The target is Virulence-associated protein A from Dichelobacter nodosus.

Target sequence: MAKMKNPPHPGLMLKVMYLEPLGLNITETAEKLDMPRSALSEIVNAKRAISPEVAVKLEKAFPKHSASFWLRAQAGYALSRVNPHCADKVKPIKTSPLMESV

Starting binder sequence: MTFEEFRKEAEEKLKIVMENSPNPEYRSEARLLLEKVKEKRESDLSQDQMNVIMSLIEYLANNLDGDADVQIEVLFDLLD

Predicted starting complex, target first:
Amino acid sequence: MAKMKNPPHPGLMLKVMYLEPLGLNITETAEKLDMPRSALSEIVNAKRAISPEVAVKLEKAFPKHSASFWLRAQAGYALSRVNPHCADKVKPIKTSPLMESV
Amino acid sequence: MTFEEFRKEAEEKLKIVMENSPNPEYRSEARLLLEKVKEKRESDLSQDQMNVIMSLIEYLANNLDGDADVQIEVLFDLLD
Repeated sequence: MAKMKNPPHPGLMLKVMYLEPLGLNITETAEKLDMPRSALSEIVNAKRAISPEVAVKLEKAFPKHSASFWLRAQAGYALSRVNPHCADKVKPIKTSPLMESV
Repeated sequence: MTFEEFRKEAEEKLKIVMENSPNPEYRSEARLLLEKVKEKRESDLSQDQMNVIMSLIEYLANNLDGDADVQIEVLFDLLD
């Protein structure tokens, strides 16, 4: 099944939900998050995934959104980019007779 | 995109979700979001905010049977 339109990368969500309204630039945000400026820049520009470590830092800095929120957003973006035919040759694996009708 | 284009497209797509989502909660939330969009003025949203909001709304309209909890949460955060 072909994917329609991708959801926004969670880094773009971070930019518009927090950085832009708060007037935070990349340099000062990276310092406050205790992470490399280049890593944050790539995340905000949708070039790098939000890792679990970064998600924990984001929850601490911006408590309204949990680490799991950021990771779910990242997972949704990643799944939307999967080739819709990547599993066309994969078949359900036979399960126990108790799980199947006799 | 201009604010006028944003408003027109966002309202159209949210109406699709409001009328066609199989999830009754998402239909109700789309109705609320539609009212939020109608209340917005050009000065209320940056270009980046409009782009992200529009992307989220398009995703909802193109994936009516999908899990959209994160996307709807972000829409309320940005439009409220």

All structures and binding outcomes here are computed predictions, not measurements.

## Mutant 1: N51E, Q71Y, V74A

In the starting binder, Asn51 on helix 3 has no stable target contact. On helix 4, Gln71 grazes target Pro7, and Val74 rests against target Met13, Met17 and Phe69. With N51E, Q71Y and V74A, computed binding goes up sharply, and this mutant becomes the current lead.

Tyr71 now lies against target Pro7, Ala74 keeps target Met17 and Phe69, and Glu51 brushes target Met1. An aromatic ring against proline is a plausible source of the gain, but the edits' contributions cannot be separated here.

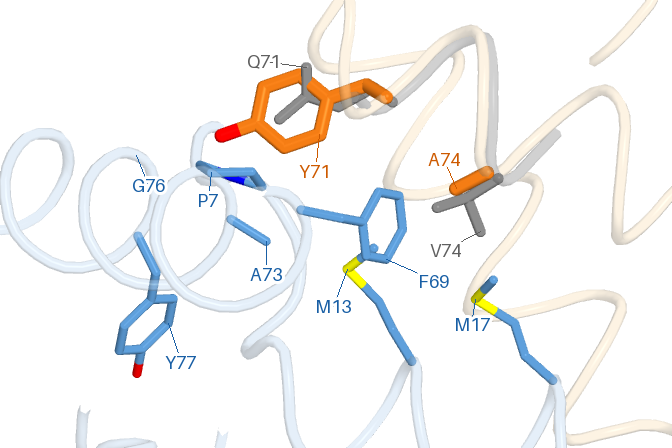
V74A and Q71Y near target Pro7, Met13, Met17 and Phe69, with old side chains gray, new ones orange and target residues blue. Only one of the repeated predictions is pictured each time, with dashes for its possible hydrogen bonds; some don't hold up in repeat predictions, and the text doesn't count them.

## Mutant 2: E58R, V70P

E58R replaces a helix 3 glutamate that hydrogen-bonds to the backbone of target Met4, and V70P replaces a helix 4 valine touching target Phe69 and Ala73. The mutant ranks lower than the current lead.

Arg58 finds no lasting partner, while Pro70 keeps the valine's contacts and adds target Arg72. The lost hydrogen bond may matter, but binder Asn62 forms a substitute, so the cause is unclear.

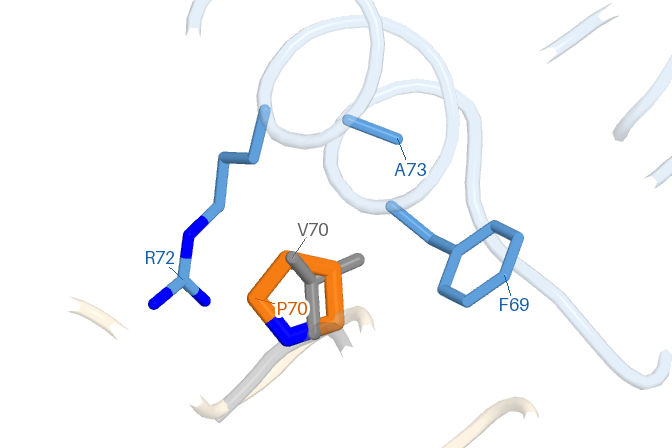
V70P beside target Phe69, Arg72 and Ala73.

## Mutant 3: Y71I

Y71I exchanges the binder's ring on target Pro7 for a branched aliphatic side chain. This is predicted to weaken binding severely.

The binder can no longer be placed reliably on the target, leaving no contacts to interpret. Since the edit stands alone, hydrophobicity at position 71 appears insufficient; tyrosine's reach and flat face probably matter.

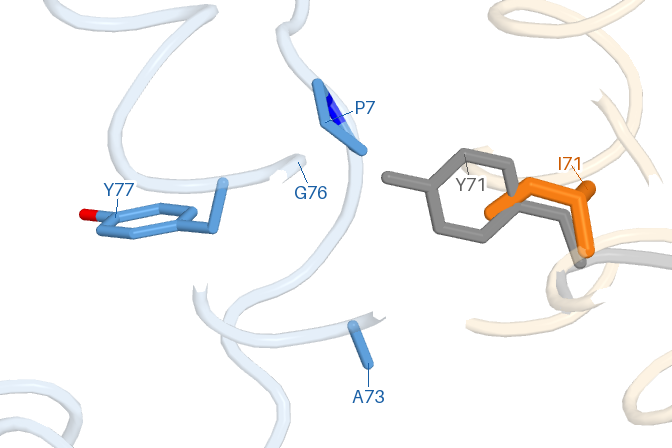
Y71I with target Pro7, Ala73, Gly76 and Tyr77.

## Mutant 4: S46R, D48E

Binder Ser46, in a loop, hydrogen-bonds to target Glu20. Asp48 on helix 3 sits near that same acid and forms a salt bridge with target Lys15. After S46R and D48E, computed binding is about unchanged, and neither edit is kept.

Arg46 loses the hydrogen bond, while Glu48 retains the bridge and leans on target Lys15 and Val16. Either the serine's bond is dispensable or the extra packing offsets its loss.

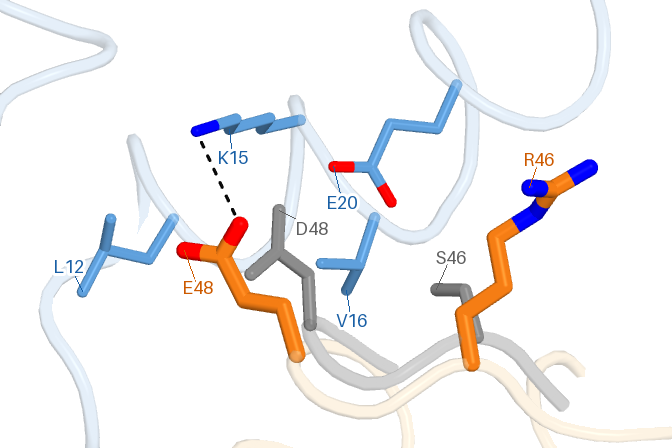
D48E and S46R near target Lys15, Val16 and Glu20.

## Mutant 5: M1V

M1V shortens the binder's first residue, which touches the target's own Met1. The mutant ranks about level with the current lead and is set aside.

Val1 has no persistent target contact, suggesting that this meeting of chain ends contributes little.

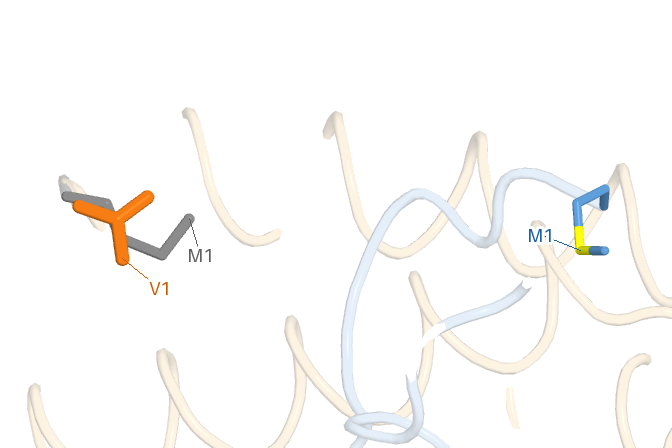
Binder edit M1V beside target Met1.

## Mutant 6: L78I

Leu78 on binder helix 4 sits against target Val16 and Met17. With L78I, the modelled interface improves slightly, and the edit joins the current lead.

Ile78 touches the same residues, while binder Gln49, Val52 and Ser55 gain contacts with target Val16, Met4 and Asn6, respectively. Moving the side chain's branch may let the helices settle a little better on this nonpolar patch.

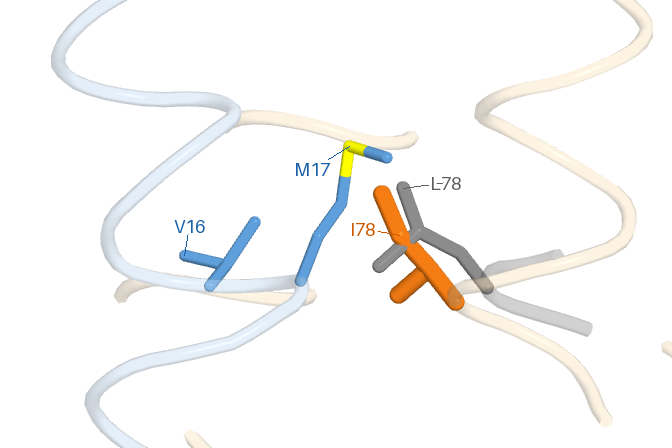
L78I with target Val16 and Met17.

## Mutant 7: E51N, E58Q

E51N and E58Q turn helix 3 acids into neutral amides. In the current lead, Glu51 rests on target Met4, and Glu58 skims target Lys3 and Asn6. Computed binding goes down.

Gln58 hydrogen-bonds to the backbone of target Ala2 and Met4, but Asn51 disengages, and binder Ser55 loses its bond to the backbone of target Lys5. The target's N-terminal segment may be shifting into a less favorable position.

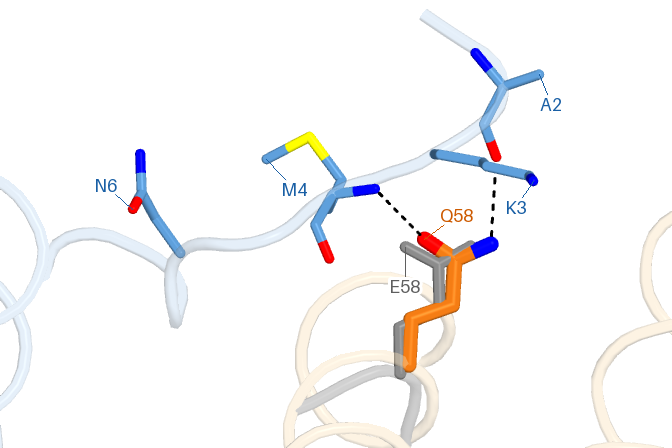
E58Q alongside target Ala2, Lys3, Met4 and Asn6.

## Mutant 8: D48S, N62E

D48S removes the binder acid paired with target Lys15, and N62E puts an acid at a helix 3 position currently lacking a stable contact. The modelled interface deteriorates.

Ser48 only grazes target Lys15, Val16 and Glu20, while Glu62 reaches target Met1, Lys3 and Lys5. Losing the Lys15 salt bridge is a likely cost, though either edit could be responsible.

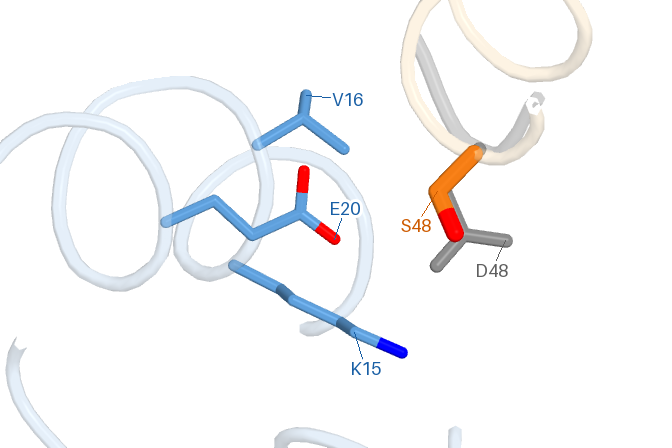
D48S near target Lys15, Val16 and Glu20.

## Mutant 9: D69A, V70P, D77T

D69A, V70P and D77T all fall on helix 4. Asp69 brushes target Arg72, and Val70 meets target Phe69, Arg72 and Ala73. Asp77 touches target Met17 and His65 and forms a salt bridge with target Lys64. Together, the edits are predicted to weaken binding.

Ala69 remains marginal, Pro70 loses target Ala73, and Thr77 trades the bridge for a hydrogen bond to target His65. Removing both acids near positively charged target residues may be the cost.

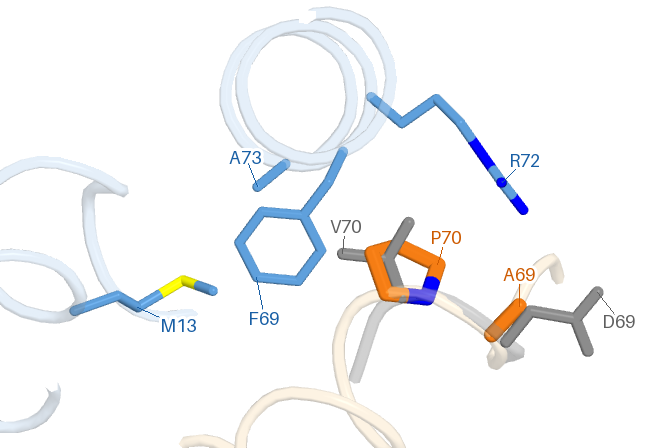
V70P and D69A with target Phe69, Arg72 and Ala73.

## Mutant 10: E73L, A74K

On binder helix 4, Glu73 lies against target His65 and Phe69, and Ala74 against target Met17. The mutant carrying E73L and A74K ranks far lower than the current lead.

No dependable bound arrangement emerges. A long, charged lysine probably fits poorly in the nonpolar space around position 74, although E73L may contribute too.

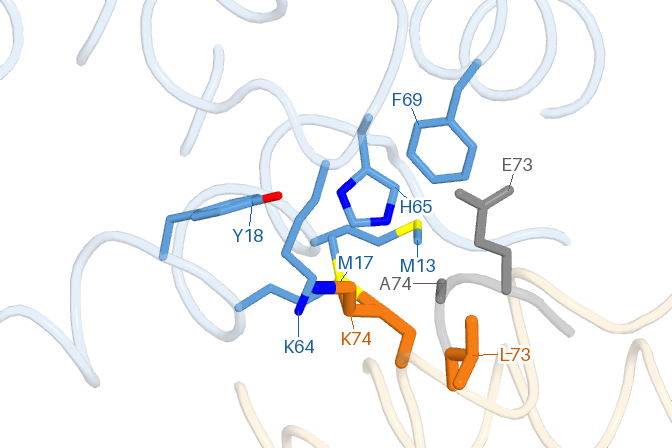
A74K and E73L among target Met13, Met17, His65 and Phe69.

## Mutant 11: Q49L

Q49L makes a helix 3 residue touching target Val16 hydrophobic. Computed binding drops.

Leu49 still touches that valine but gains no new partner, and binder Ser46 loses its hydrogen bond to target Glu20. Helix 4 also sheds some contacts. A polar side chain may better suit this spot beside a target acid.

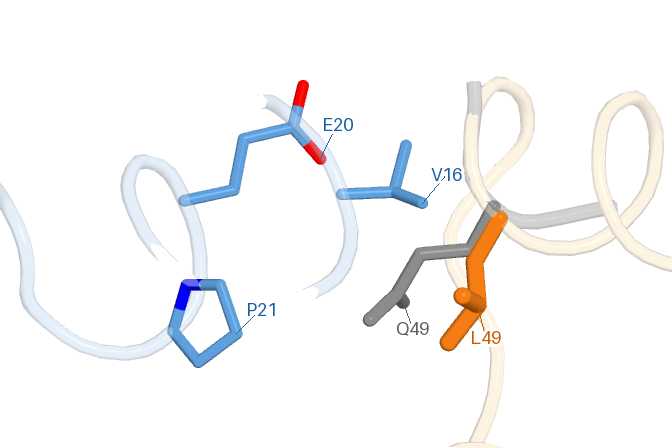
Q49L near target Val16, Glu20 and Pro21.

## Mutant 12: V52L, A74M

V52L enlarges a helix 3 residue nestled against target Met4, Leu12 and Val16, and A74M enlarges the alanine on target Met17. This pair ranks lower than the current lead.

Leu52 contacts target Pro8, Leu12, Met13 and Val16, and Met74 contacts target Met13 and Phe69. Meanwhile, the salt bridge to target Lys15 and the hydrogen bond to target Glu20 disappear. Added bulk in the middle may displace the interface's polar edge.

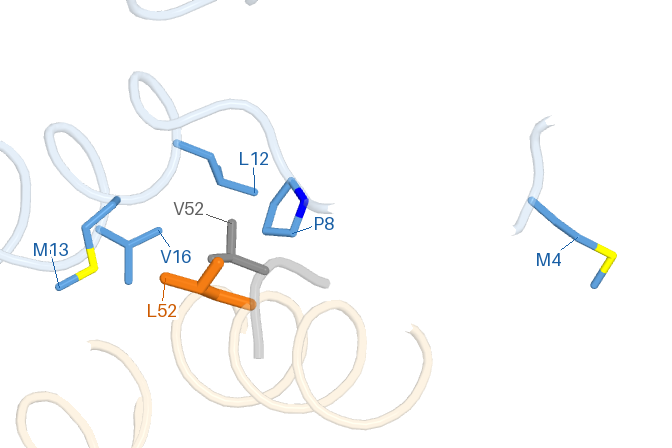
V52L amid target Met4, Pro8, Leu12, Met13 and Val16.

## Mutant 13: D69Y

Binder Asp69 makes only glancing contact with target Arg72. When D69Y puts a ring there, the modelled interface deteriorates.

Tyr69 has no settled partner, and binder Val52 and Ser55 lose target Met4. The aspartate may help by attracting the arginine or stabilizing the start of helix 4, roles that its slight contact would not reveal.

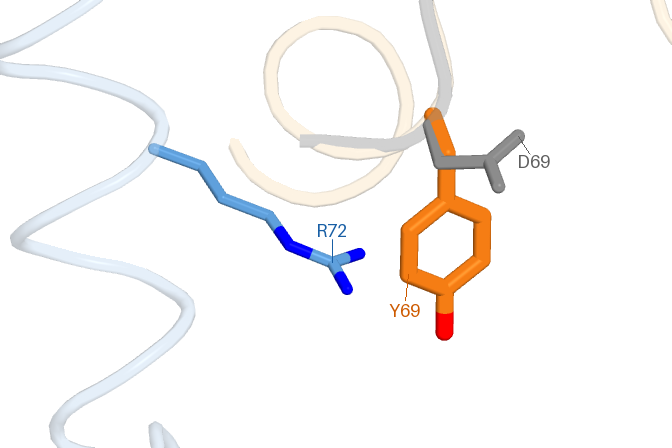
D69Y beside target Arg72.

## Mutant 14: L56M, E58R

On helix 3, L56M changes a leucine resting on target Pro8, and E58R reverses the charge of a residue skimming target Lys3 and Asn6. The pair is predicted to strengthen binding slightly, and both edits enter the current lead.

Met56 stays on target Pro8, and Arg58 lies against target Asn6 despite the nearby positive charge of target Lys3. Binder Val52 and Tyr71 both gain target Met13, though Ile78 loses target Val16. Flexible methionine may permit closer seating. E58R also appears in the lower-ranked mutant 2, so it cannot be assumed helpful by itself.

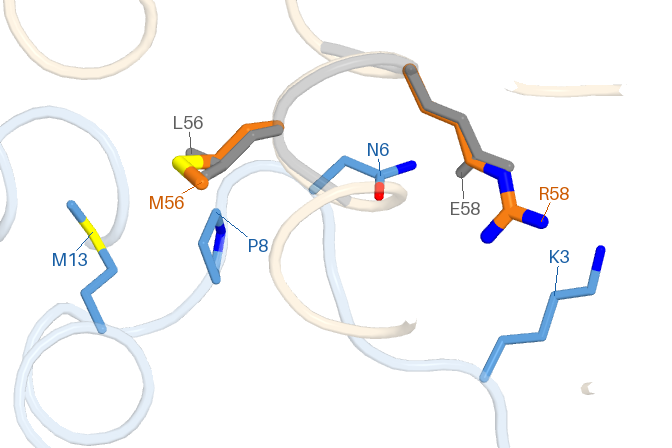
E58R and L56M with target Lys3, Asn6, Pro8 and Met13.

## Mutant 15: D44Q, D77T

D44Q alters a binder loop residue with no regular target contact. D77T replaces the acid that pairs with target Lys64 and touches target Met17 and His65. Computed binding holds roughly steady, and the current lead stays.

Thr77 keeps target Met17 and His65 and hydrogen-bonds to the histidine, which may compensate for the missing salt bridge.

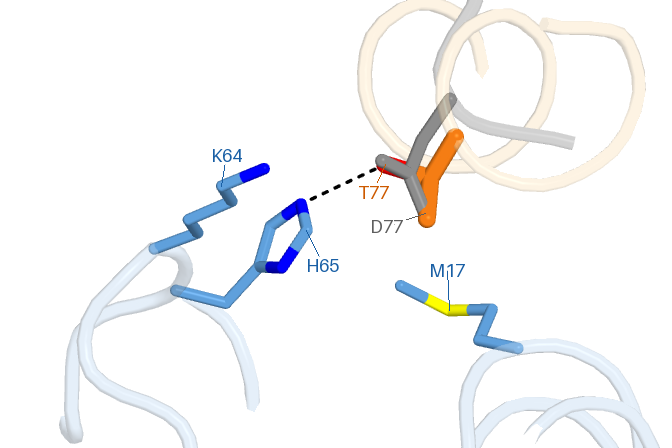
D77T near target Met17, Lys64 and His65.

## Mutant 16: R31K, V70P, D77T

R31K changes a helix 2 residue that does not engage the target. It comes with V70P, at the valine on target Phe69, Arg72 and Ala73, and D77T, at the partner of target Lys64. The ranking hardly moves, and the edits are dropped.

Pro70 preserves the valine's contacts, and Thr77 again bonds to target His65. Their tolerance here points toward D69A as the problem in mutant 9, although the current lead has changed since then.

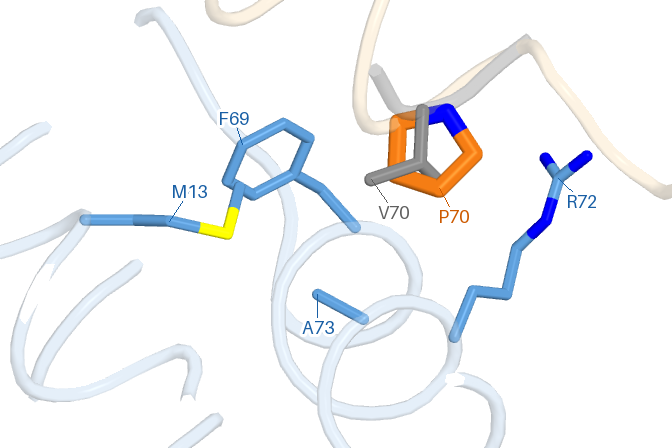
V70P with target Met13, Phe69, Arg72 and Ala73.

## Mutant 17: M1P, V70P

M1P and V70P place prolines at binder Met1, now free of the target, and Val70, which meets target Phe69, Arg72 and Ala73. Predicted binding is essentially the same, so the current lead is retained.

Pro1 stays unengaged and Pro70 keeps the valine's partners. Binder Asp67 and Asp69 gain salt bridges to target Arg72 without evident net benefit. Proline is probably tolerated because position 70 lies near the helix's start, where its missing backbone NH matters less.

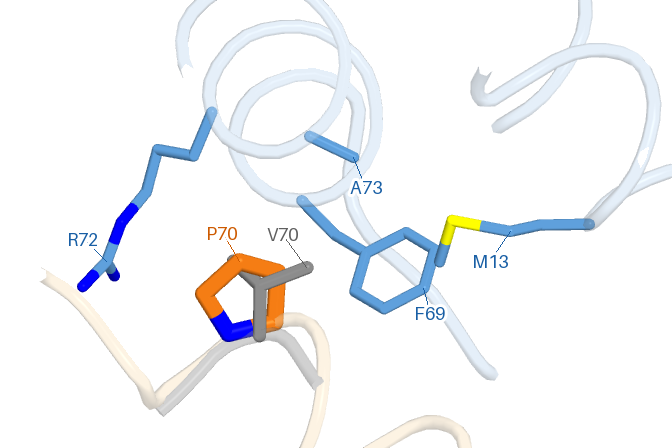
V70P next to target Phe69, Arg72 and Ala73.

## Mutant 18: E51F, V70Q

E51F replaces a binder acid lightly touching target Met1 and Met4, while V70Q makes the residue on target Phe69, Arg72 and Ala73 polar. Computed binding falls steeply.

Phe51 merely brushes target Leu12. Gln70 keeps the valine's contacts and adds a hydrogen bond to the backbone of target Arg72, but binder Val52 loses target Met4 and Met13. A poorly buried ring and looser central packing may contribute, though the contacts do not fully explain so large a fall.

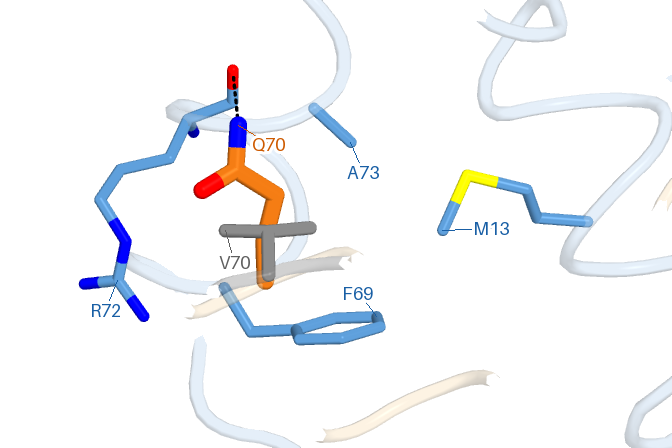
V70Q beside target Met13, Phe69, Arg72 and Ala73.

## Final design

Mutant 14 is the best overall and ranks far higher than the start. It carries N51E, L56M, E58R, Q71Y, V74A and L78I, and its interface is predicted with confidence.

Final binder sequence: MTFEEFRKEAEEKLKIVMENSPNPEYRSEARLLLEKVKEKRESDLSQDQMEVIMSMIRYLANNLDGDADVYIEALFDILD

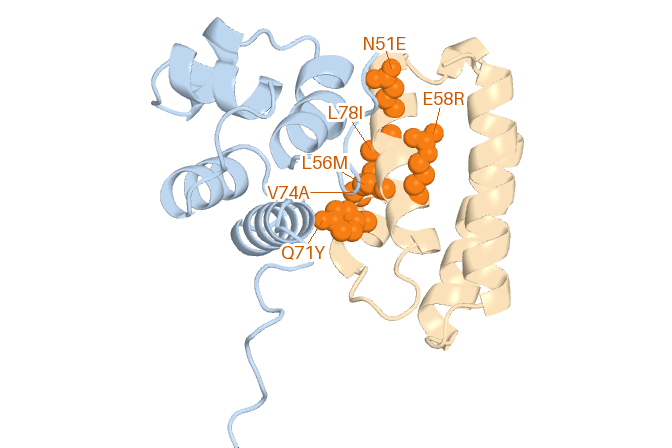
The whole final complex, with the target pale blue, the binder pale orange and side chains that differ from the start as orange spheres.

## What this target wants

The predictions favor binder helices 3 and 4 covering a nonpolar surface formed by target Pro7, Pro8, Leu12, Met13, Val16, Met17 and Phe69. The clearest preference is for binder Tyr71 over isoleucine against target Pro7. Compact Val52 and Ala74 appear to suit the center, though they are only tested in combinations. Ile78 offers a slight gain, as does Met56 together with Arg58, and position 70 accepts valine or, in the final background, proline.

Around that center, the predictions favor polar binder residues: an acid at 48 facing target Lys15, glutamine at 49, aspartate at 69 near target Arg72, and probably glutamate at 51. Position 77 can use aspartate toward target Lys64 or threonine toward target His65.

The single edits to avoid are Y71I, Q49L and D69Y. Combined edits also argue, less directly, against extra bulk at 52 and 74, lysine at 74, removing the acid at 48, and pairing Phe51 with Gln70.